Client: Which surface of the target does the binder cover?

Consultant: The target is a bacterial gamma-butyrobetaine hydroxylase-like N-terminal domain-containing protein, and the nanobody lies across two of its strands and the adjoining loops. All structures and binding effects here are computed, and only experiments could confirm them.

Client: Here is the target: MSFWDRIKPTERPLSATEAETSADGLHLRLLWEDGLKTDTSAQHLRQQCPCAGCVDEWTNKRTLDASQVPASLRITQVQPVGNYALSFVFSDGHSTGIYPWKLLRELTQPRG

And the starting nanobody, our first baseline: EVQLVESGGGLVQAGGSLRLSCVASGITLYGGYNAWYRQPPGNERDWVATINDRLRIYADSVKGRFTVSRDNAKNTLYLQMNSLEPEDTATYYCWDNGYKIWGQGTLVTVSS

A model of the two together, with the target as the first chain:
């Protein structure tokens, strides 16, 4: 255990300092404050939308059928939500998801 | 009176630079998010860049060429535009999300 493992930084979630979409709107690219660069597809973001229309509030199970999200789905807008999250407008008109930084960071790492 | 006033537009040759300003009065830009949009002649208003306290977000078409910034002490939003191309010709508008207001726009014309 290193000295640094016992002296943890102030608990503030890591956030992005730059965000952009690819020219075709198919990808979200983030530069994080720790220098990590991430790329997440619009399709993956949409499939993982955390809003009440996509996740059953009683079971916390996803109600959206992931196979119904086309690979051609585009991000048309990216908007900050306070200092803690992003929201997106997708080409299917869906815009109700709020993606906290922790979720965005997790979504760029494949789940085993 | 609450308003946003853009300035700094003009005629510039391809490869040139311009700096746009958006001065807010009657509101504060600090603590919220602001954006630049542009409307090419005969086209819809397109998103260009967004800024809040920590994050800058860019459309792919301007990434690496445009930089959004904000001077909270001067209550002013900026757009630094480098390596201008004829496709950048548009009326540029600033947006304040807190008050849901637009500026009146400043025209940028990029000649080849």
């Amino acid at each position: 255990m290193s000295f640094w493992d016992r002296i943890k930084p102030t608990e503030r979630p890591l956030s992005a300092t730059e965000a952009e979409t690819s020219a075709d709107g198919l990808h979200l690219r983030l530069l994080w404050e720790d220098g990590l660069k991430t790329d997440t597809s619009a399709q993956h973001l949409r499939q993982q939308c955390p809003c009440a229309g996509c996740v059953d509030e009683w079971t916390n199970k996803r109600t959206l059928d992931a196979s119904q999200v086309p690979a051609s789905l585009r991000i048309t807008q990216v908007q900050p939500v306070g200092n803690y999250a992003l929201s997106f407008v997708f080409s299917d008109g869906h815009s109700t998801g709020i993606y906290p930084w922790k979720l965005l960071r997790e979504l760029t790492q494949p789940r085993g | 009176e609450v308003q946003l006033v853009e300035s700094g537009g003009g005629l510039v040759q391809a490869g040139g630079s311009l700096r746009l300003s958006c001065v807010a009065s009657g509101i504060t830009l600090y603590g919220g998010y602001n954006a630049w949009y542009r409307q090419p002649p005969g086209n819809e208003r397109d998103w260009v860049a967004t800024i809040n306290d920590r994050l800058r977000i860019y459309a792919d078409s301007v990434k690496g060429r445009f930089t959004v910034s904000r001077d909270n002490a001067k209550n002013t939003l900026y757009l630094q535009m480098n390596s201008l191309e004829p496709e950048d010709t548009a009326t540029y508008y600033c947006w304040d999300n807190g008050y849901k207001i637009w500026g009146q726009g400043t025209l940028v014309t990029v000649s080849s």

Both are numbered sequentially, with no antibody scheme. What does the binder edit Y33R/N52S do?

Consultant: Tyr33 in CDR1 rests on target Pro80, and Asn52 in CDR2 hydrogen-bonds to the target's Gly82 backbone. The modelled interaction gets weaker, with no reliable pose. Arginine may suit the proline less than a ring does, or serine may fall short of the backbone.

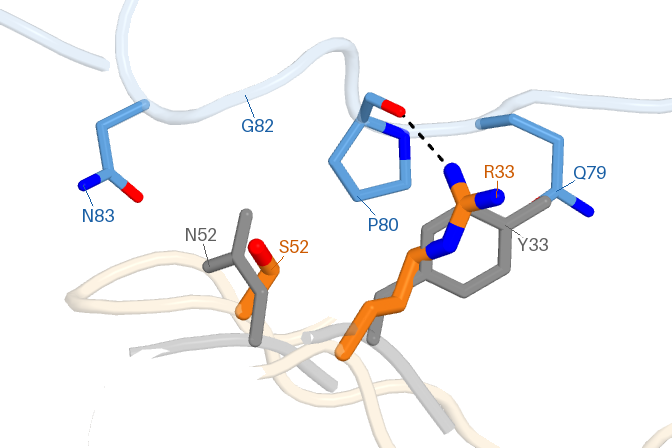
Y33R/N52S near target Pro80 and Gly82, with old side chains gray, new ones orange and target residues blue. Here and below, any dashes link polar atoms that lie close in one sampled model; the description keeps to bonds found in a majority of the models.

Client: What about T50L/R54D?

Consultant: In CDR2, Thr50 touches target Pro80, and Arg54 lies against the target's like-charged Arg12. Computed binding goes down, and the placement is uncertain. Aspartate should relieve the repulsion, so leucine's bulk or the loss of arginine's reach may outweigh that.

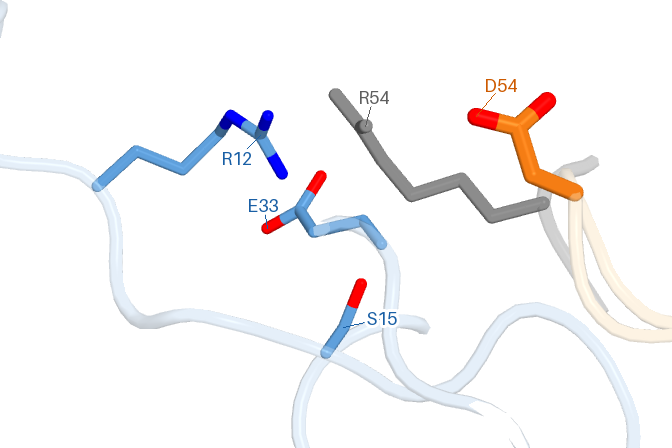
R54D overlaid on the earlier pose, near target Arg12 and Ser15.

Client: And R56Q/I57T?

Consultant: Further along CDR2, Arg56 pairs backbone to backbone with target Thr17 and Ala19, while Ile57 contacts Ala19 and Val78. This variant is predicted to bind worse and has no dependable pose. Glutamine can keep backbone bonds, so I suspect polar threonine on a hydrophobic patch.

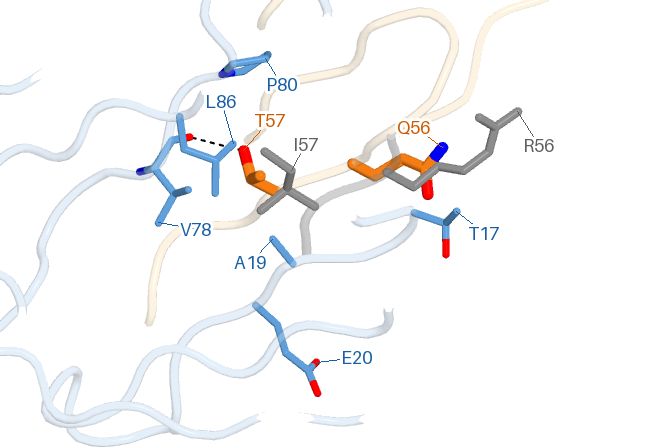
R56Q/I57T beside target Thr17, Ala19 and Val78.

Client: How does T50S/L55Y fare?

Consultant: Thr50 meets target Pro80, and CDR2's Leu55 nestles among target Ala16, Thr17, Glu18 and Trp101. The modelled interaction weakens, leaving the pose unresolved. Tyrosine may be too large for that niche.

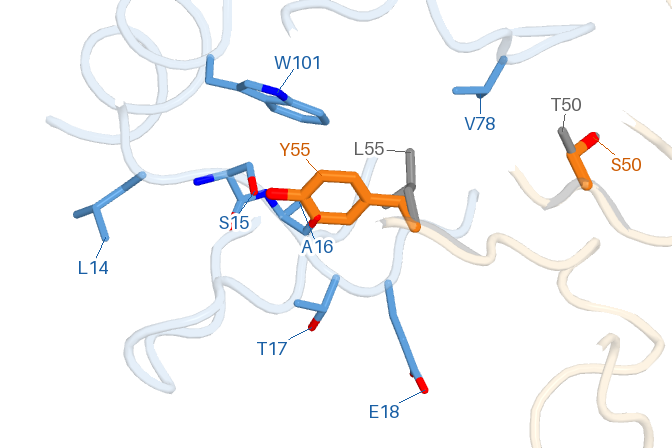
T50S/L55Y overlaid on the earlier pose, with target Ala16, Glu18 and Trp101.

Client: What happens with Y30D/N52I?

Consultant: Tyr30 in CDR1 has no lasting target contact, while Asn52 bonds to target Gly82. Down goes computed binding, with no trustworthy pose. Isoleucine's side chain cannot make that hydrogen bond, a plausible cause.

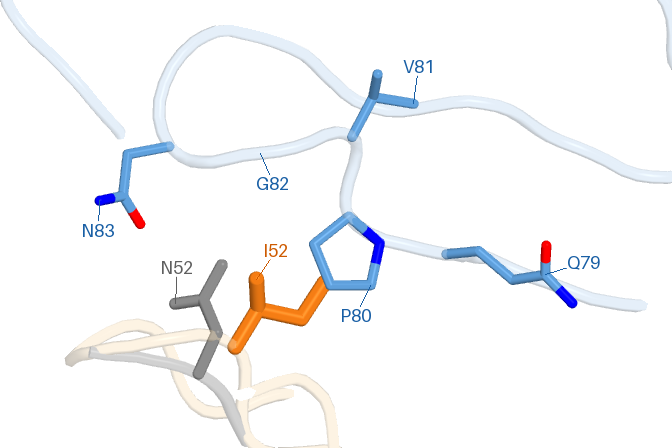
N52I overlaid on the earlier pose, near target Gly82 and Asn83.

Client: Suppose the step is L55Y/I57L?

Consultant: Leu55 occupies the niche by target Trp101, and Ile57 covers target Ala19 and Val78. The pair is predicted to bind worse, without a settled position. Both Tyr55 variants lose ground, suggesting crowding, though each carries another edit.

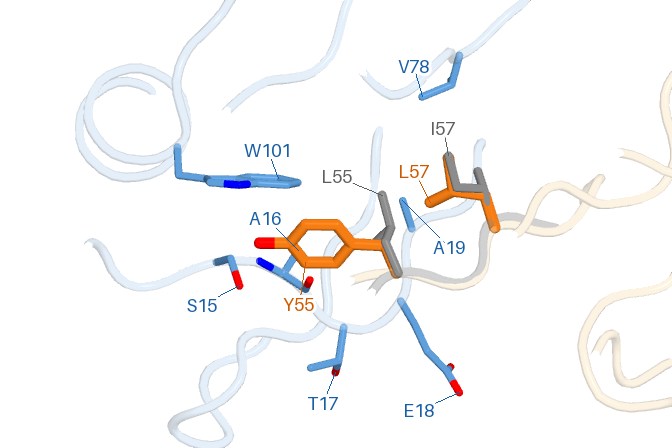
L55Y/I57L overlaid on the earlier pose, with target Ala19, Val78 and Trp101.

Client: And Y33P/R56Y?

Consultant: Tyr33 leans on target Pro80, and Arg56's backbone pairs with the target strand at Thr17 and Ala19. The modelled interaction gets weaker, and no clear pose emerges. Proline removes the aromatic ring and may distort CDR1; Tyr56's share is unknown.

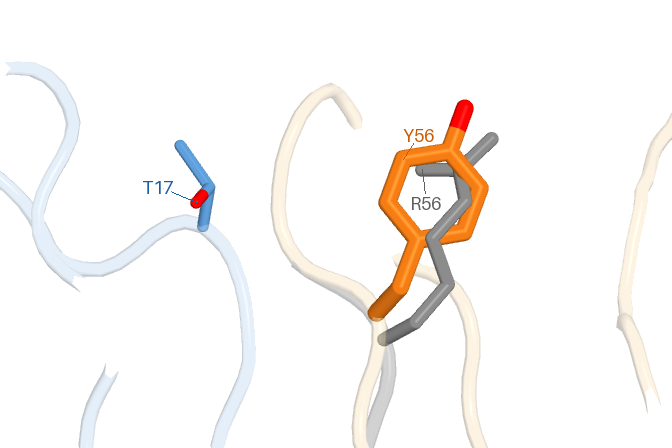
R56Y beside target Thr17.

Client: What does Y33V/L55T give?

Consultant: It replaces the ring on target Pro80 and the leucine by target Trp101. Computed binding falls, and the docking is doubtful. Both replacements are smaller, so they probably cover less nonpolar surface.

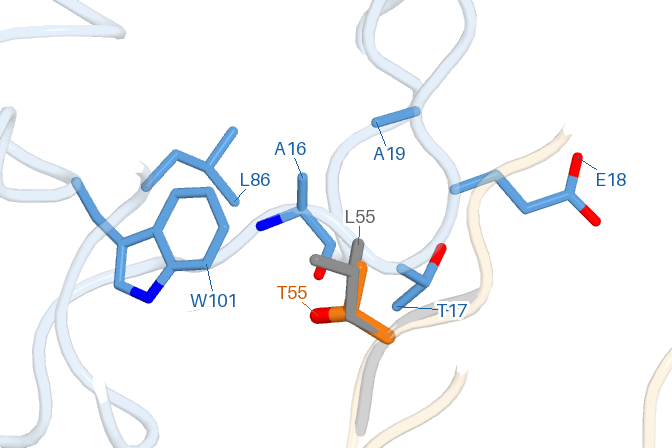
L55T overlaid on the earlier pose, near target Ala16 and Trp101.

Client: How about L55D/I57M?

Consultant: Leu55 touches target Ala16, Thr17, Glu18 and Trp101, and Ile57 touches Ala19 and Val78. The prediction is worse binding, with no firm pose. Aspartate would put a negative charge in a largely nonpolar spot beside target Glu18, which seems costlier than methionine's flexibility.

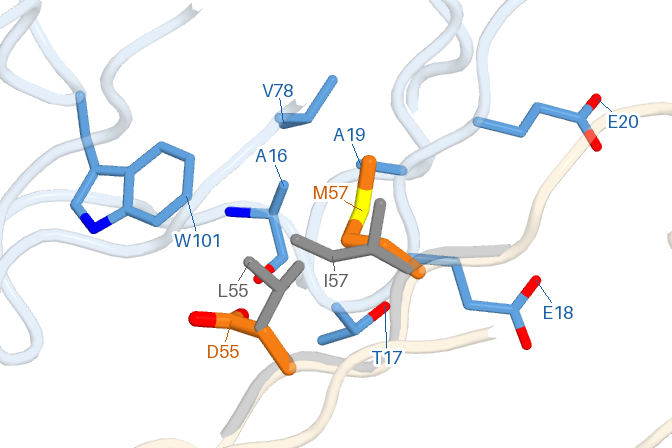
L55D/I57M overlaid on the earlier pose, with target Glu18, Val78 and Trp101.

Client: What comes of T50S/L55I?

Consultant: Thr50 sits against target Pro80, and Leu55 in the Trp101 niche. The modelled interaction gets stronger, and this becomes the baseline. Ile55 keeps leucine's partners and adds target Leu86, Ser50 has no persistent contact, and binder Arg54 now touches target Asn83. Ser50 also accompanied Tyr55, so isoleucine appears to fit better than tyrosine, but the gain over the start could come from either edit.

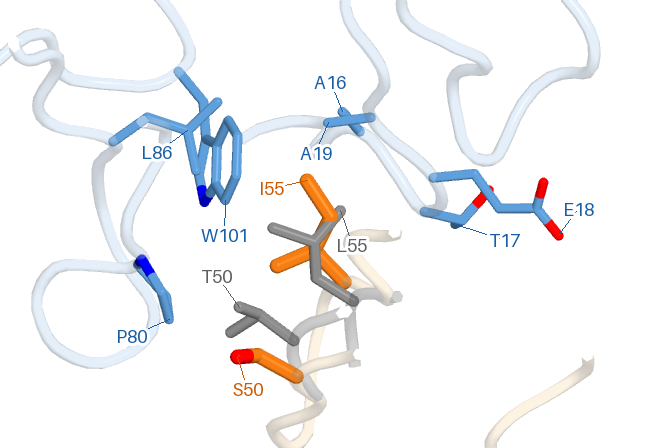
T50S/L55I with target Pro80, Leu86 and Trp101.

Client: From there, D53T/R54P?

Consultant: Asp53 in CDR2 only grazes target Asn83, while Arg54 rests on it, near target Arg12. Computed binding drops sharply, and the pose becomes unreliable. Proline may bend the turn that positions the neighboring binder residues.

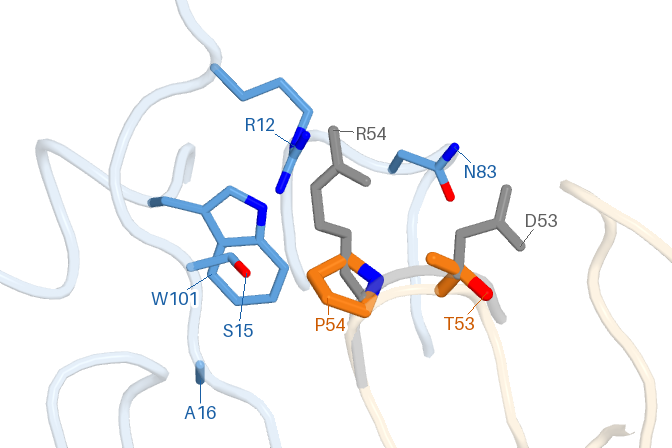
D53T/R54P overlaid on the earlier pose, near target Arg12 and Asn83.

Client: And D53E/I55N?

Consultant: Asp53 brushes target Asn83, and Ile55 fills the niche by target Leu86 and Trp101. This step is predicted to bind far worse, with no convincing placement. Asparagine, like threonine and aspartate, probably brings too much polarity there.

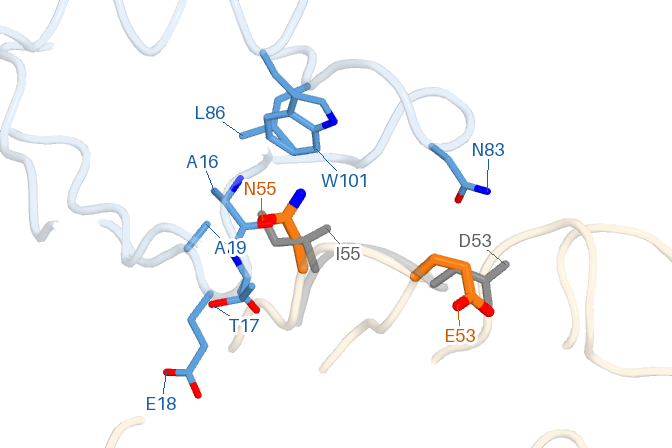
D53E/I55N overlaid on the earlier pose, with target Asn83, Leu86 and Trp101.

Client: What of N52Q/I57L?

Consultant: In this baseline, Asn52 touches target Pro80 and hydrogen-bonds to Asn83 and the Gly82 backbone. Ile57 spans target Ala19, Val78, Gln79 and Pro80. The modelled interaction gets much weaker, and the pose is undetermined. Both edits preserve chemistry, so length or branching likely matters at one site or both.

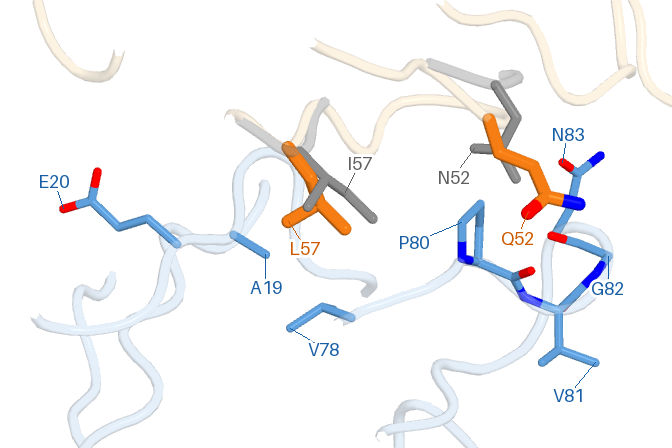
N52Q/I57L overlaid on the earlier pose, with target Val78, Pro80 and Gly82.

Client: How does Y33F/K100G do?

Consultant: Tyr33 lies on target Pro80, and Lys100 in CDR3 makes no regular target contact. Computed binding goes up greatly, giving a new baseline. Phe33 covers target Gln79 as well as Pro80, and Gly100 stays out of contact. Binder framework residue Tyr37 now hydrogen-bonds to target Gln77 and Gln79 and presses against Gln77. Losing the hydroxyl may let that face settle closer, or glycine may relax CDR3; the effects cannot be separated.

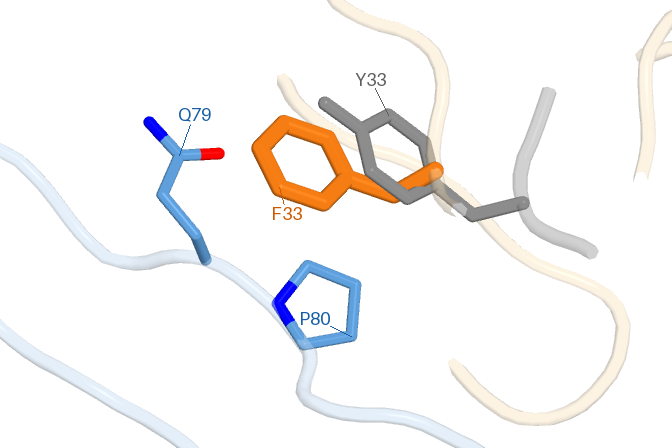
Y33F against target Gln79 and Pro80.

Client: And with R54Y/Y58F?

Consultant: Arg54 now touches and hydrogen-bonds to target Ser15, still near Arg12. Tyr58 in CDR2 pairs its backbone with target Ala19 and Thr21. The variant is predicted to bind worse. Tyr54 lies on target Gly82 and Asn83 instead, and Phe58 keeps the pairing. Binder Arg56 gains a salt bridge to target Glu18, but binder Asp60 loses its bond to the target's Ala23 backbone. The lost hydrogen bonds may outweigh the gains.

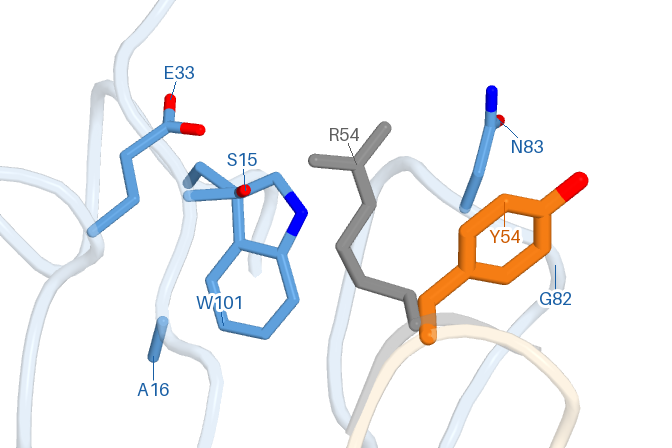
R54Y near target Ser15, Gly82 and Asn83.

Client: What about D53H/I57P?

Consultant: Asp53 skims target Asn83, and Ile57 bridges target Ala19 and Val78 through Pro80. Computed binding goes down steeply, with no credible pose. Proline probably disrupts the binder strand pairing on either side of it, though histidine may contribute.

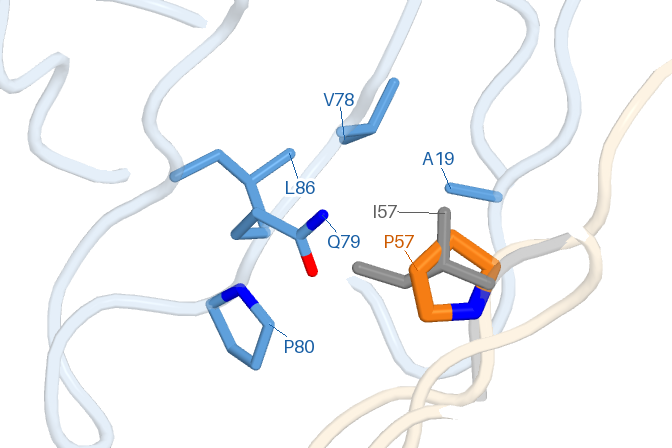
I57P overlaid on the earlier pose, near target Ala19, Val78 and Pro80.

Client: Which design comes out best?

Consultant: The one carrying Y33F/T50S/L55I/K100G, which is predicted to bind far better than the start and has a confidently modelled interface: EVQLVESGGGLVQAGGSLRLSCVASGITLYGGFNAWYRQPPGNERDWVASINDRIRIYADSVKGRFTVSRDNAKNTLYLQMNSLEPEDTATYYCWDNGYGIWGQGTLVTVSS

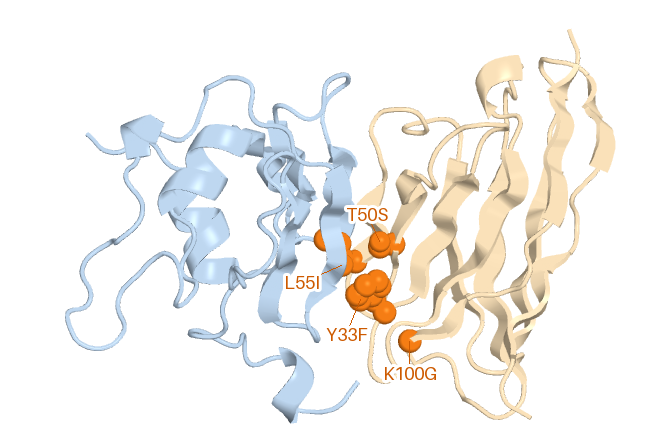
The final complex, with the target pale blue, the binder pale orange and changed side chains as orange spheres.

Client: So what does this target want from a binder?

Consultant: The predictions favor a CDR2 strand whose backbone, at 56 and 58, pairs with target Thr17, Ala19 and Thr21. Beside it, they favor branched hydrophobic side chains: binder Ile55 by target Trp101, and Ile57 over Ala19 and Val78.

Along the target's other strand, the best model puts binder Phe33 on Gln79 and Pro80, and binder Trp47 on Gln77 and Val78. Polar groups complete the fit. Binder Tyr37 bonds to target Gln77 and Gln79, Ser50 to Gln79 and the Val78 backbone, and Asn52 to the Gly82 backbone. At the edges, binder Arg54 reaches target Ser15, and Asp60 holds the stretch from Thr21 to Asp24.

The predictions discourage proline in CDR2, polar or aromatic residues at 55, loss of the aromatic ring at 33, and replacing Asn52, Arg54 or Ile57. Because every step pairs two edits, these single-position preferences remain inferences.